# Sixteen Chain Positions, One Glutamate: A Nanobody Meets a DksA C4-Type Domain

Let me begin with a single target residue, E57. It is a negatively charged glutamate on a helix of our target, the DksA C4-type domain-containing protein from a Chloroflexota bacterium. The starting nanobody met it from several sides: binder residues Y31, S54 and T56 each hydrogen-bonded to it, and L52 packed against it.

Around that charge lay a greasier patch. Target L61 took packing from the binder's H50, L52, L58 and L111, while I109 sat against A60. Further along, the long CDR3 loop used its own backbone to hydrogen-bond to target residues Q3, N43, Q48 and N56, and Y113 reached S64.

Everything here, structures and binding effects alike, came out of a computer and not from the bench. Residues are numbered straight along each chain, not by an antibody scheme.

The target: MPQVAPFHSAGEEDKPGQRRMFHSNDACATGSAIPAAERREGNGGYRQCVDCSRQNEIDALRASATGGAR

The starting binder, our first baseline: QVQLVESGGGLVQPGGSLRLSCAASGSISRYNARGWYRQAPGKQRELVAHILSSGTILYADSVKGRFTISRDNAKNTVYLQMNSLKPEDTAVYYCNEAQLYTNSGGGGILLYYRSWGQGTQVTVSS

Here is the predicted structure of the unmutated complex.
């Protein structure tokens, strides 16, 4: 499943605090574009990327659809 | 505890339309998914559509462009507008309510089904 442990760019420190974000889904284009050298594990105390949040909801719904009949 | 009541099923000719309703009574969690599943004889229950309290909507590929899910929060009711109906849409349609949980700090999402309706039959036949 594309839901993943949180990660962020080292470059988020250069943003105003309200604009700093972490990523949590492998399907997110912005998160996937982070170069390996800039990638940091964890949420950094930042807010979640909106696209990651939306994609995680979709992934959870799809996973549950095969198991929800029980 | 949440009670769900479906209505709006019936017999319709191919190409026709139906609108299903799912009224909820009781306490609905703030972060939830309301949706529709269907089960035809001899088949497994399958997702048709979900609408989340966040605004996220998911459709099964087989119904995209023909079915529309919507909600009226004041009435605690979710609707499924079914247009361009085909014989393969014949099934018992169940509405459901599920609670979503987020893990703290990690943004991961888990979903637990809380309630299912009793079902309403939709038959598409000439």
């Amino acid at each position: 499943m594309p839901q993943v442990a949180p990660f962020h760019s080292a470059g988020e420190e250069d943003k105003p605090g309200q604009r700093r974000m972490f990523h949590s889904n492998d399907a997110c284009a912005t998160g996937s574009a982070i170069p390996a050298a800039e990638r940091r594990e964890g949420n950094g105390g930042y807010r979640q990327c909106v696209d990651c949040s939306r994609q995680n909801e979709i992934d959870a719904l799809r996973a549950s659809a095969t198991g929800g009949a029980r | 505890q949440v009670q769900l009541v479906e209505s709006g099923g019936g017999l319709v000719q191919p190409g026709g339309s139906l609108r299903l309703s799912c009224a909820a009574s009781g306490s609905i969690s703030r972060y939830n998914a309301r949706g529709w599943y269907r089960q035809a004889p001899g088949k497994q229950r399958e997702l048709v559509a979900h609408i989340l309290s966040s605004g996220t909507i998911l459709y099964a590929d087989s119904v995209k462009g023909r079915f529309t899910i919507s909600r009226d929060n004041a009435k605690n009711t979710v609707y499924l507008q079914m247009n361009s109906l085909k014989p393969e849409d014949t099934a018992v349609y169940y509405c459901n309510e599920a609670q979503l949980y987020t893990n703290s700090g990690g943004g991961g999402i888990l979903l637990y089904y809380r309630s299912w309706g009793q079902g309403t039959q939709v038959t598409v036949s000439s």

## 1. A98→L

A98 sat at the beginning of CDR3 and had no steady contact with the target. The mutation swapped a small side chain for a larger, greasy one.

When A98→L went into the binder, predicted affinity for the target fell. L98 did pack on the target's L61, and the binder's R114 gained a hydrogen bond to the backbone of S64. But the backbone hydrogen bonds from G107 to Q48 and from I109 to Q3 disappeared. The extra bulk may have disturbed the loop. The baseline stayed as it was.

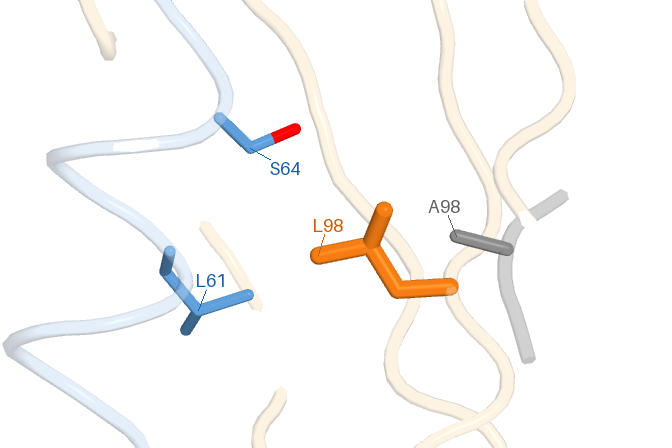
Close-up of A98→L, with the old side chain in gray, the new one in orange, and target residues L61 and S64 in blue. The close-ups each come from a single predicted structure, whose polar contacts are dashed; the text goes by what most predictions agree on, which may be fewer bonds.

## 2. G106→F and G107→D

These neighbors sat in the glycine-rich stretch of CDR3. G106 lightly brushed target residues P6, F22 and S24; G107 hydrogen-bonded through its backbone to Q48 and N56.

The binder was altered by G106→F and G107→D together, and its predicted grip on the target was greatly loosened. The model gave no reliable placement for either new side chain, so there were no new contacts to interpret. One plausible reason is that a large ring and a charged group did not fit where two glycines had been. The baseline was kept.

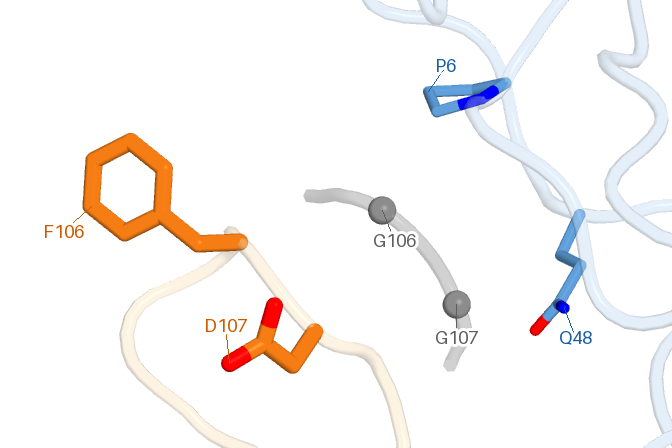
Close-up of G106→F and G107→D laid onto the earlier design's pose, with target residues P6 and Q48.

## 3. Y113→D

Y113, near the end of CDR3, packed on the target's S64 and hydrogen-bonded to it. The mutation replaced its aromatic ring with a short, acidic side chain.

It was Y113→D that was being evaluated here, and the resulting mutant was predicted to be a looser binder than the baseline. D113 lost S64 and only grazed the target's R70. Elsewhere, Y31 let go of E57 and L52 moved its packing from L61 to I58, while S53 gained hydrogen bonds to E57. Losing the tyrosine's broad surface probably cost more than the acid returned. The baseline did not change.

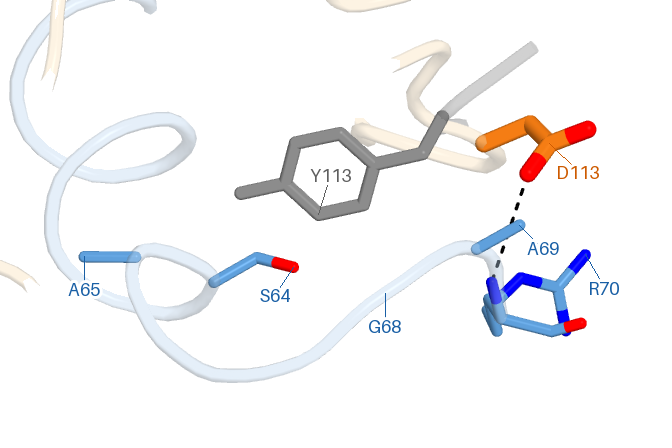
Close-up of Y113→D, with target residues S64, A65, G68, A69 and R70.

## 4. L52→F

L52, in CDR2, packed on both E57 and L61 of the target. The mutation kept the side chain greasy but made it aromatic and larger.

Binding after L52→F was predicted to be better than the baseline's. F52 still packed on E57 and L61, and two CDR3 residues joined in: L111 now packed on A60, and Y113 on L61. The larger ring probably filled this partly greasy patch more fully. F52 was carried forward into the new baseline.

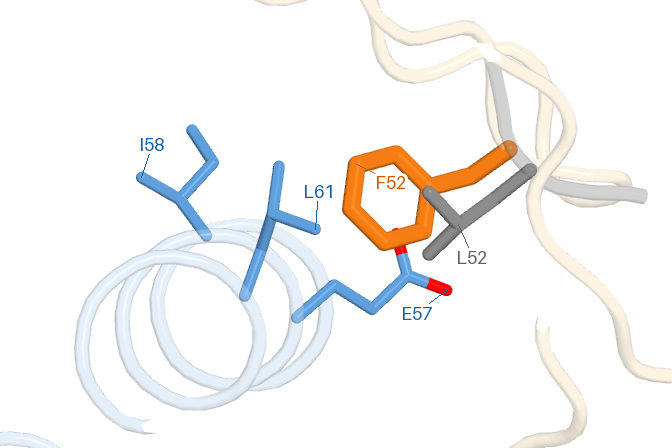
Close-up of L52→F, with target residues E57, I58 and L61.

## 5. L58→I and G107→Y

In the new baseline, L58 of CDR2 packed on the target's I58, and G107 still made its backbone hydrogen bonds to Q48 and N56. The first mutation only reshaped a greasy side chain; the second put a large ring in place of a glycine.

Predicted binding strength for this double mutant seemed lower than the baseline's. I58 on the binder kept its packing on the target's I58. Y107 packed on V4, A5, P6, F22 and S24, yet its backbone kept only N56, losing Q48, and G105 lost its backbone hydrogen bond to N43. The new packing apparently did not repay those losses, though the pair cannot be separated. The baseline remained.

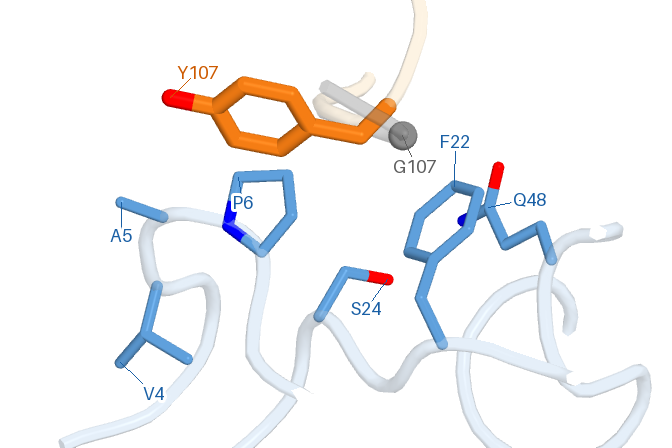
Close-up of G107→Y, with target residues V4, A5, P6, F22, S24 and Q48.

## 6. G105→Y and G106→S

G105 offered the target's N43 a backbone hydrogen bond. G106 lightly touched V4, P6, F22 and S24. The mutations gave both glycines side chains, one large and aromatic, one small and polar.

When G105→Y and G106→S went into the binder together, predicted affinity for the target rose. Y105 kept the backbone hydrogen bond to N43 and added packing on N43 and P6; S106 also packed on P6. L111 gained packing on S64. The tyrosine's ring probably supplied useful surface beside the proline, but the two mutations share the credit. Both entered the baseline.

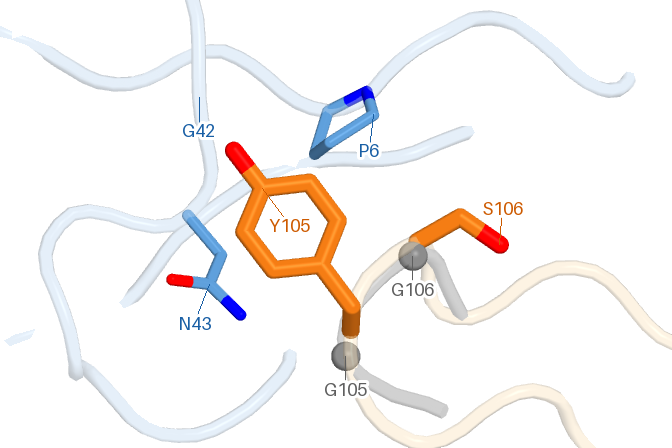
Close-up of G105→Y and G106→S, with target residues P6, G42 and N43.

## 7. L111→F and R114→K

L111 packed on the target's L61 and S64, and R114 hydrogen-bonded to S64. Here one greasy residue became aromatic, and one positive charge replaced another.

The binder was altered by L111→F and R114→K, and its predicted grip was loosened. F111 still packed on L61 and S64, but K114 had no steady contact. T56 gained packing on R54, while the backbone hydrogen bonds from G107 to Q48 and I109 to Q3 were lost. The larger ring may have crowded the loop, although the lysine could equally have contributed. The baseline stood.

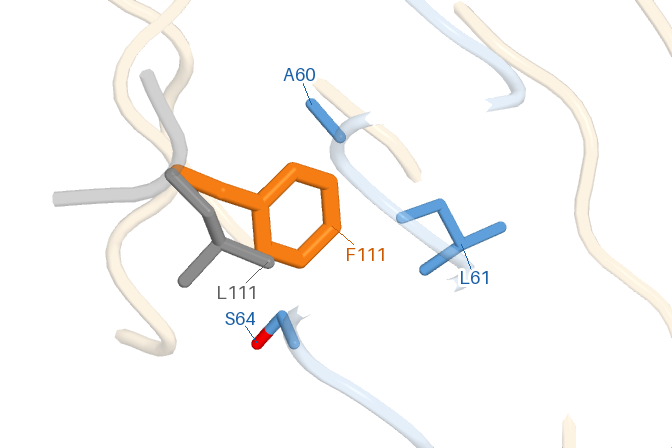
Close-up of L111→F, with target residues A60, L61 and S64.

## 8. I109→T and L110→T

I109 hydrogen-bonded to Q3 through its backbone, while its side chain packed on N56, E57 and A60. Its neighbor L110 had no steady contact. Both mutations exchanged greasy side chains for smaller, more polar ones.

It was this pair that was being evaluated, and the resulting mutant was predicted to be a tighter binder than the baseline. T109 kept the backbone hydrogen bond to Q3 and the packing on N56 and A60, but not on E57; T110 just grazed A60. The contacts alone do not explain the gain. Perhaps threonine's polarity suited the surroundings of N56 better. Both threonines were carried forward.

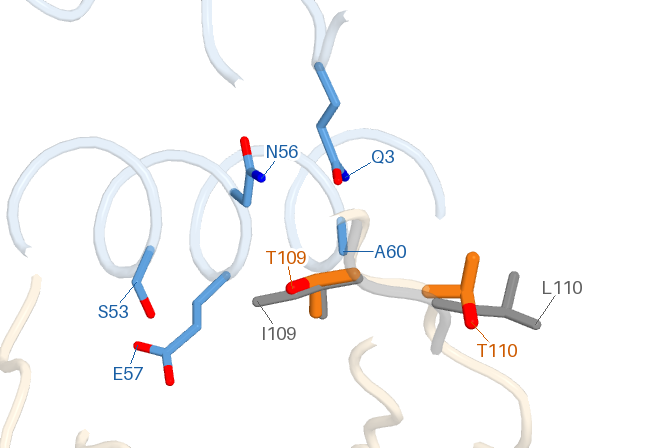
Close-up of I109→T and L110→T, with target residues Q3, S53, N56, E57 and A60.

## 9. S29→A and L111→V

S29, in CDR1, had no steady contact with the target. L111 packed on L61 and S64. Both mutations trimmed the side chain a little.

Binding after S29→A and L111→V was predicted to be on par with the baseline's. A29 remained without contact. V111 kept S64 but exchanged L61 for A60, and G107 lost its backbone hydrogen bond to Q48. Valine is greasy like leucine, which may be why the change was tolerated. The baseline was left alone.

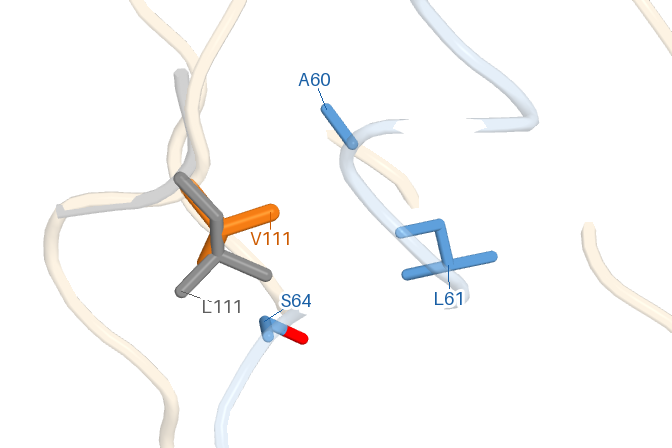
Close-up of L111→V, with target residues A60, L61 and S64.

## 10. Q99→S and Y101→S

Both residues belonged to the early part of CDR3, and neither had a steady contact with the target. The mutations made both side chains small and polar.

Predicted binding strength for this double mutant seemed level with the baseline's. S99 and S101 also made no steady contact, which fits positions that lie away from the interface. The baseline was not replaced.

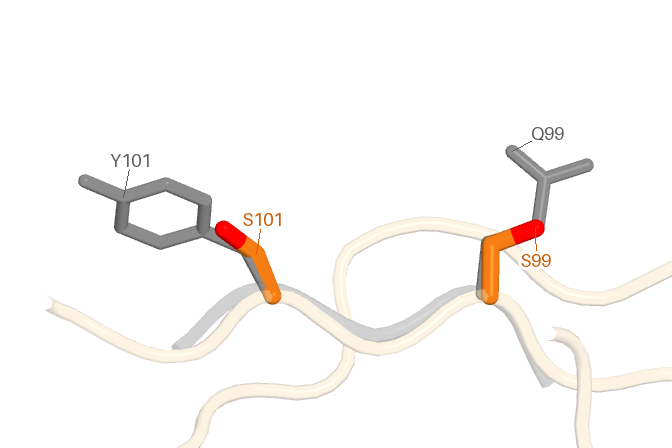
Close-up of Q99→S and Y101→S, with no target residue near enough to be drawn.

## 11. G107→Q and T109→N

G107 held Q48 and N56 through its backbone. T109 held Q3 the same way and packed on N56 and A60. Both mutations introduced side chains ending in an amide.

When G107→Q and T109→N went in together, predicted affinity for the target fell sharply. Q107 packed on F22 but lost both backbone hydrogen bonds. N109 kept Q3 and N56, lost A60, and gained a side-chain hydrogen bond to the backbone of E57. Y105 also lost its packing on P6 and its backbone hydrogen bond to N43. A side chain at 107 may have displaced the loop. The baseline was retained.

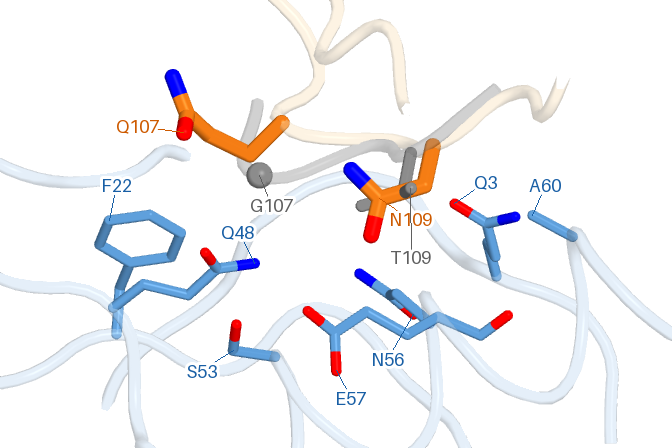
Close-up of G107→Q and T109→N, with target residues Q3, F22, Q48, S53, N56, E57 and A60.

## 12. Q99→S

This mutant tested one half of an earlier pair by itself. Q99 still had no steady contact with the target.

The binder was altered by Q99→S alone, and its predicted grip was kept as it was. S99 found no steady contact either, consistent with a position outside the interface. The baseline did not move.

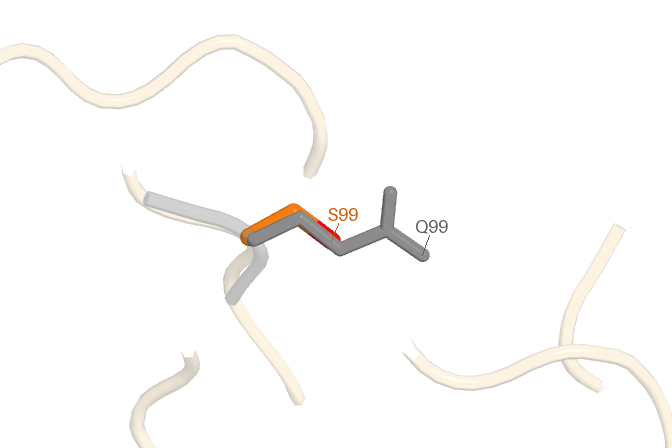
Close-up of Q99→S, with no target residue near enough to be drawn.

## 13. Y31→N and S106→I

Y31, in CDR1, packed on E57 and hydrogen-bonded to it. S106 packed on P6. One mutation removed an aromatic ring; the other turned a small polar residue into a greasy one.

It was this pair that was being evaluated, and the mutant was predicted to be a far looser binder than the baseline. N31 had no steady contact, so its hold on E57 was gone. I106 still packed on P6, but Y105 lost its packing on P6 and N43, and G107 lost Q48. The shorter asparagine probably could not replace tyrosine at E57, though isoleucine may share the blame. The baseline stayed in place.

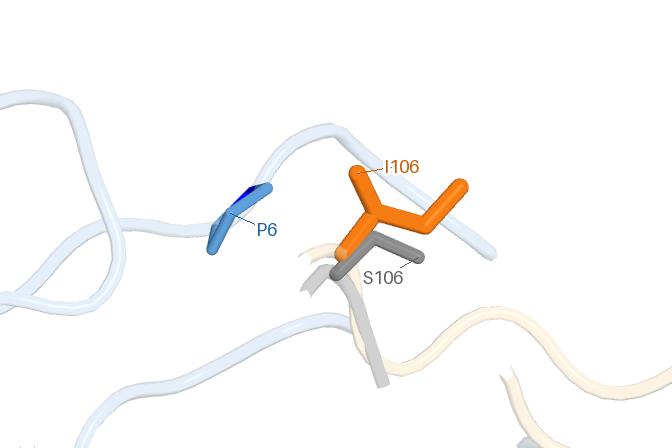
Close-up of S106→I, with target residue P6.

## 14. S54→N and R114→K

S54, in CDR2, hydrogen-bonded to E57. In the current baseline, R114 hydrogen-bonded through its side chain to the backbone of L61. Both mutations kept the general character of the residue while changing its size or shape.

Binding after S54→N and R114→K was predicted to be worse than the baseline's. K114 kept L61's backbone and added S64, but N54 only skimmed V50. S53 gained hydrogen bonds to E57 and F52 gained packing on R54, while T56 lost E57 and both H50 and F52 lost L61. The larger asparagine may have unsettled CDR2. The baseline was unchanged.

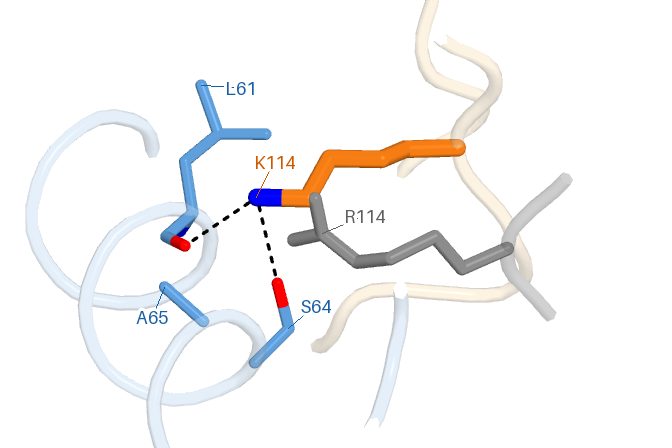
Close-up of R114→K, with target residues L61, S64 and A65.

## 15. S54→L and G107→I

S54 again supplied its hydrogen bond to E57, and G107 its backbone hydrogen bonds to Q48 and N56. Both mutations brought in bulkier, greasy side chains.

Predicted binding strength for this double mutant seemed far lower than the baseline's. Neither new side chain could be placed dependably, so the contacts offer no detailed account. Leucine cannot hydrogen-bond to E57 through its side chain, which may be part of the reason. The baseline held its place.

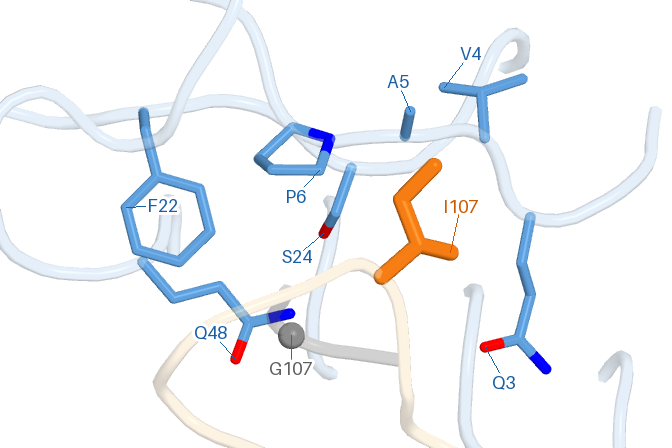
Close-up of G107→I laid onto the earlier design's pose, with target residues Q3, V4, A5, P6, F22, S24 and Q48.

## 16. Y31→K and L111→I

Y31 packed on and hydrogen-bonded to E57, and L111 packed on L61 and S64. One mutation put a positive charge near the glutamate; the other reshaped a greasy side chain.

When Y31→K and L111→I went into the binder, predicted affinity for the target fell. Despite its charge, K31 made no steady contact. I111 packed on A60 and L61 but left S64. Y113 gained packing on G67, and G107 lost Q48. The likeliest loss was tyrosine's combined packing and hydrogen bonding at E57, but the pair leaves that open. The baseline was not displaced.

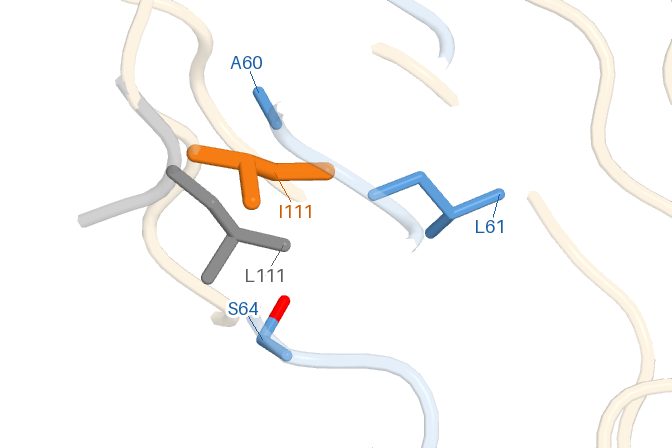
Close-up of L111→I, with target residues A60, L61 and S64.

## The final design

The best design was therefore the mutant that added I109→T and L110→T, on top of L52→F, G105→Y and G106→S. It was predicted to bind far better than the starting binder, with a confidently modelled interface. Whether it really binds is unknown.

The final binder: QVQLVESGGGLVQPGGSLRLSCAASGSISRYNARGWYRQAPGKQRELVAHIFSSGTILYADSVKGRFTISRDNAKNTVYLQMNSLKPEDTAVYYCNEAQLYTNSYSGGTTLYYRSWGQGTQVTVSS

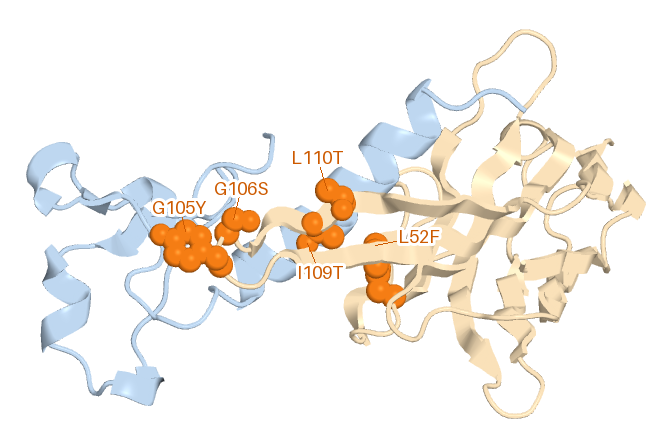
The whole final complex, with the target in pale blue, the binder in pale orange, and the side chains that differ from the start as orange spheres.

## What this target wants from a binder

At E57, the predictions favor small or aromatic residues that can hydrogen-bond: Y31, S54 and T56. Replacements at 31 and 54 always came in losing pairs, so the evidence there is suggestive; T56 was never varied.

Beside E57 and L61, they favor an aromatic residue at 52, the clearest gain because F52 was tested alone. At 111 they favor a mid-sized greasy residue: leucine served well and valine was tolerated, while phenylalanine and isoleucine appeared only in losing pairs. Y113 is worth keeping, since aspartate alone weakened predicted binding.

In CDR3, they favor tyrosine at 105 with serine at 106, and threonine at both 109 and 110, each judged as a pair. G107 looks best left as glycine: aspartate, tyrosine, glutamine and isoleucine all came in losing mutants, though never alone. R114 also looks worth keeping, with the same caution about lysine.

What to avoid, on these predictions, is bulk at 98 or 107, and trading the hydrogen-bonding residues around E57 for ones that lose it. Position 99 appears free to change, and 101 probably is too. The broader lesson is that a new contact is not automatically a gain: several mutants added packing while losing the loop's backbone hydrogen bonds, and were still predicted to bind less well.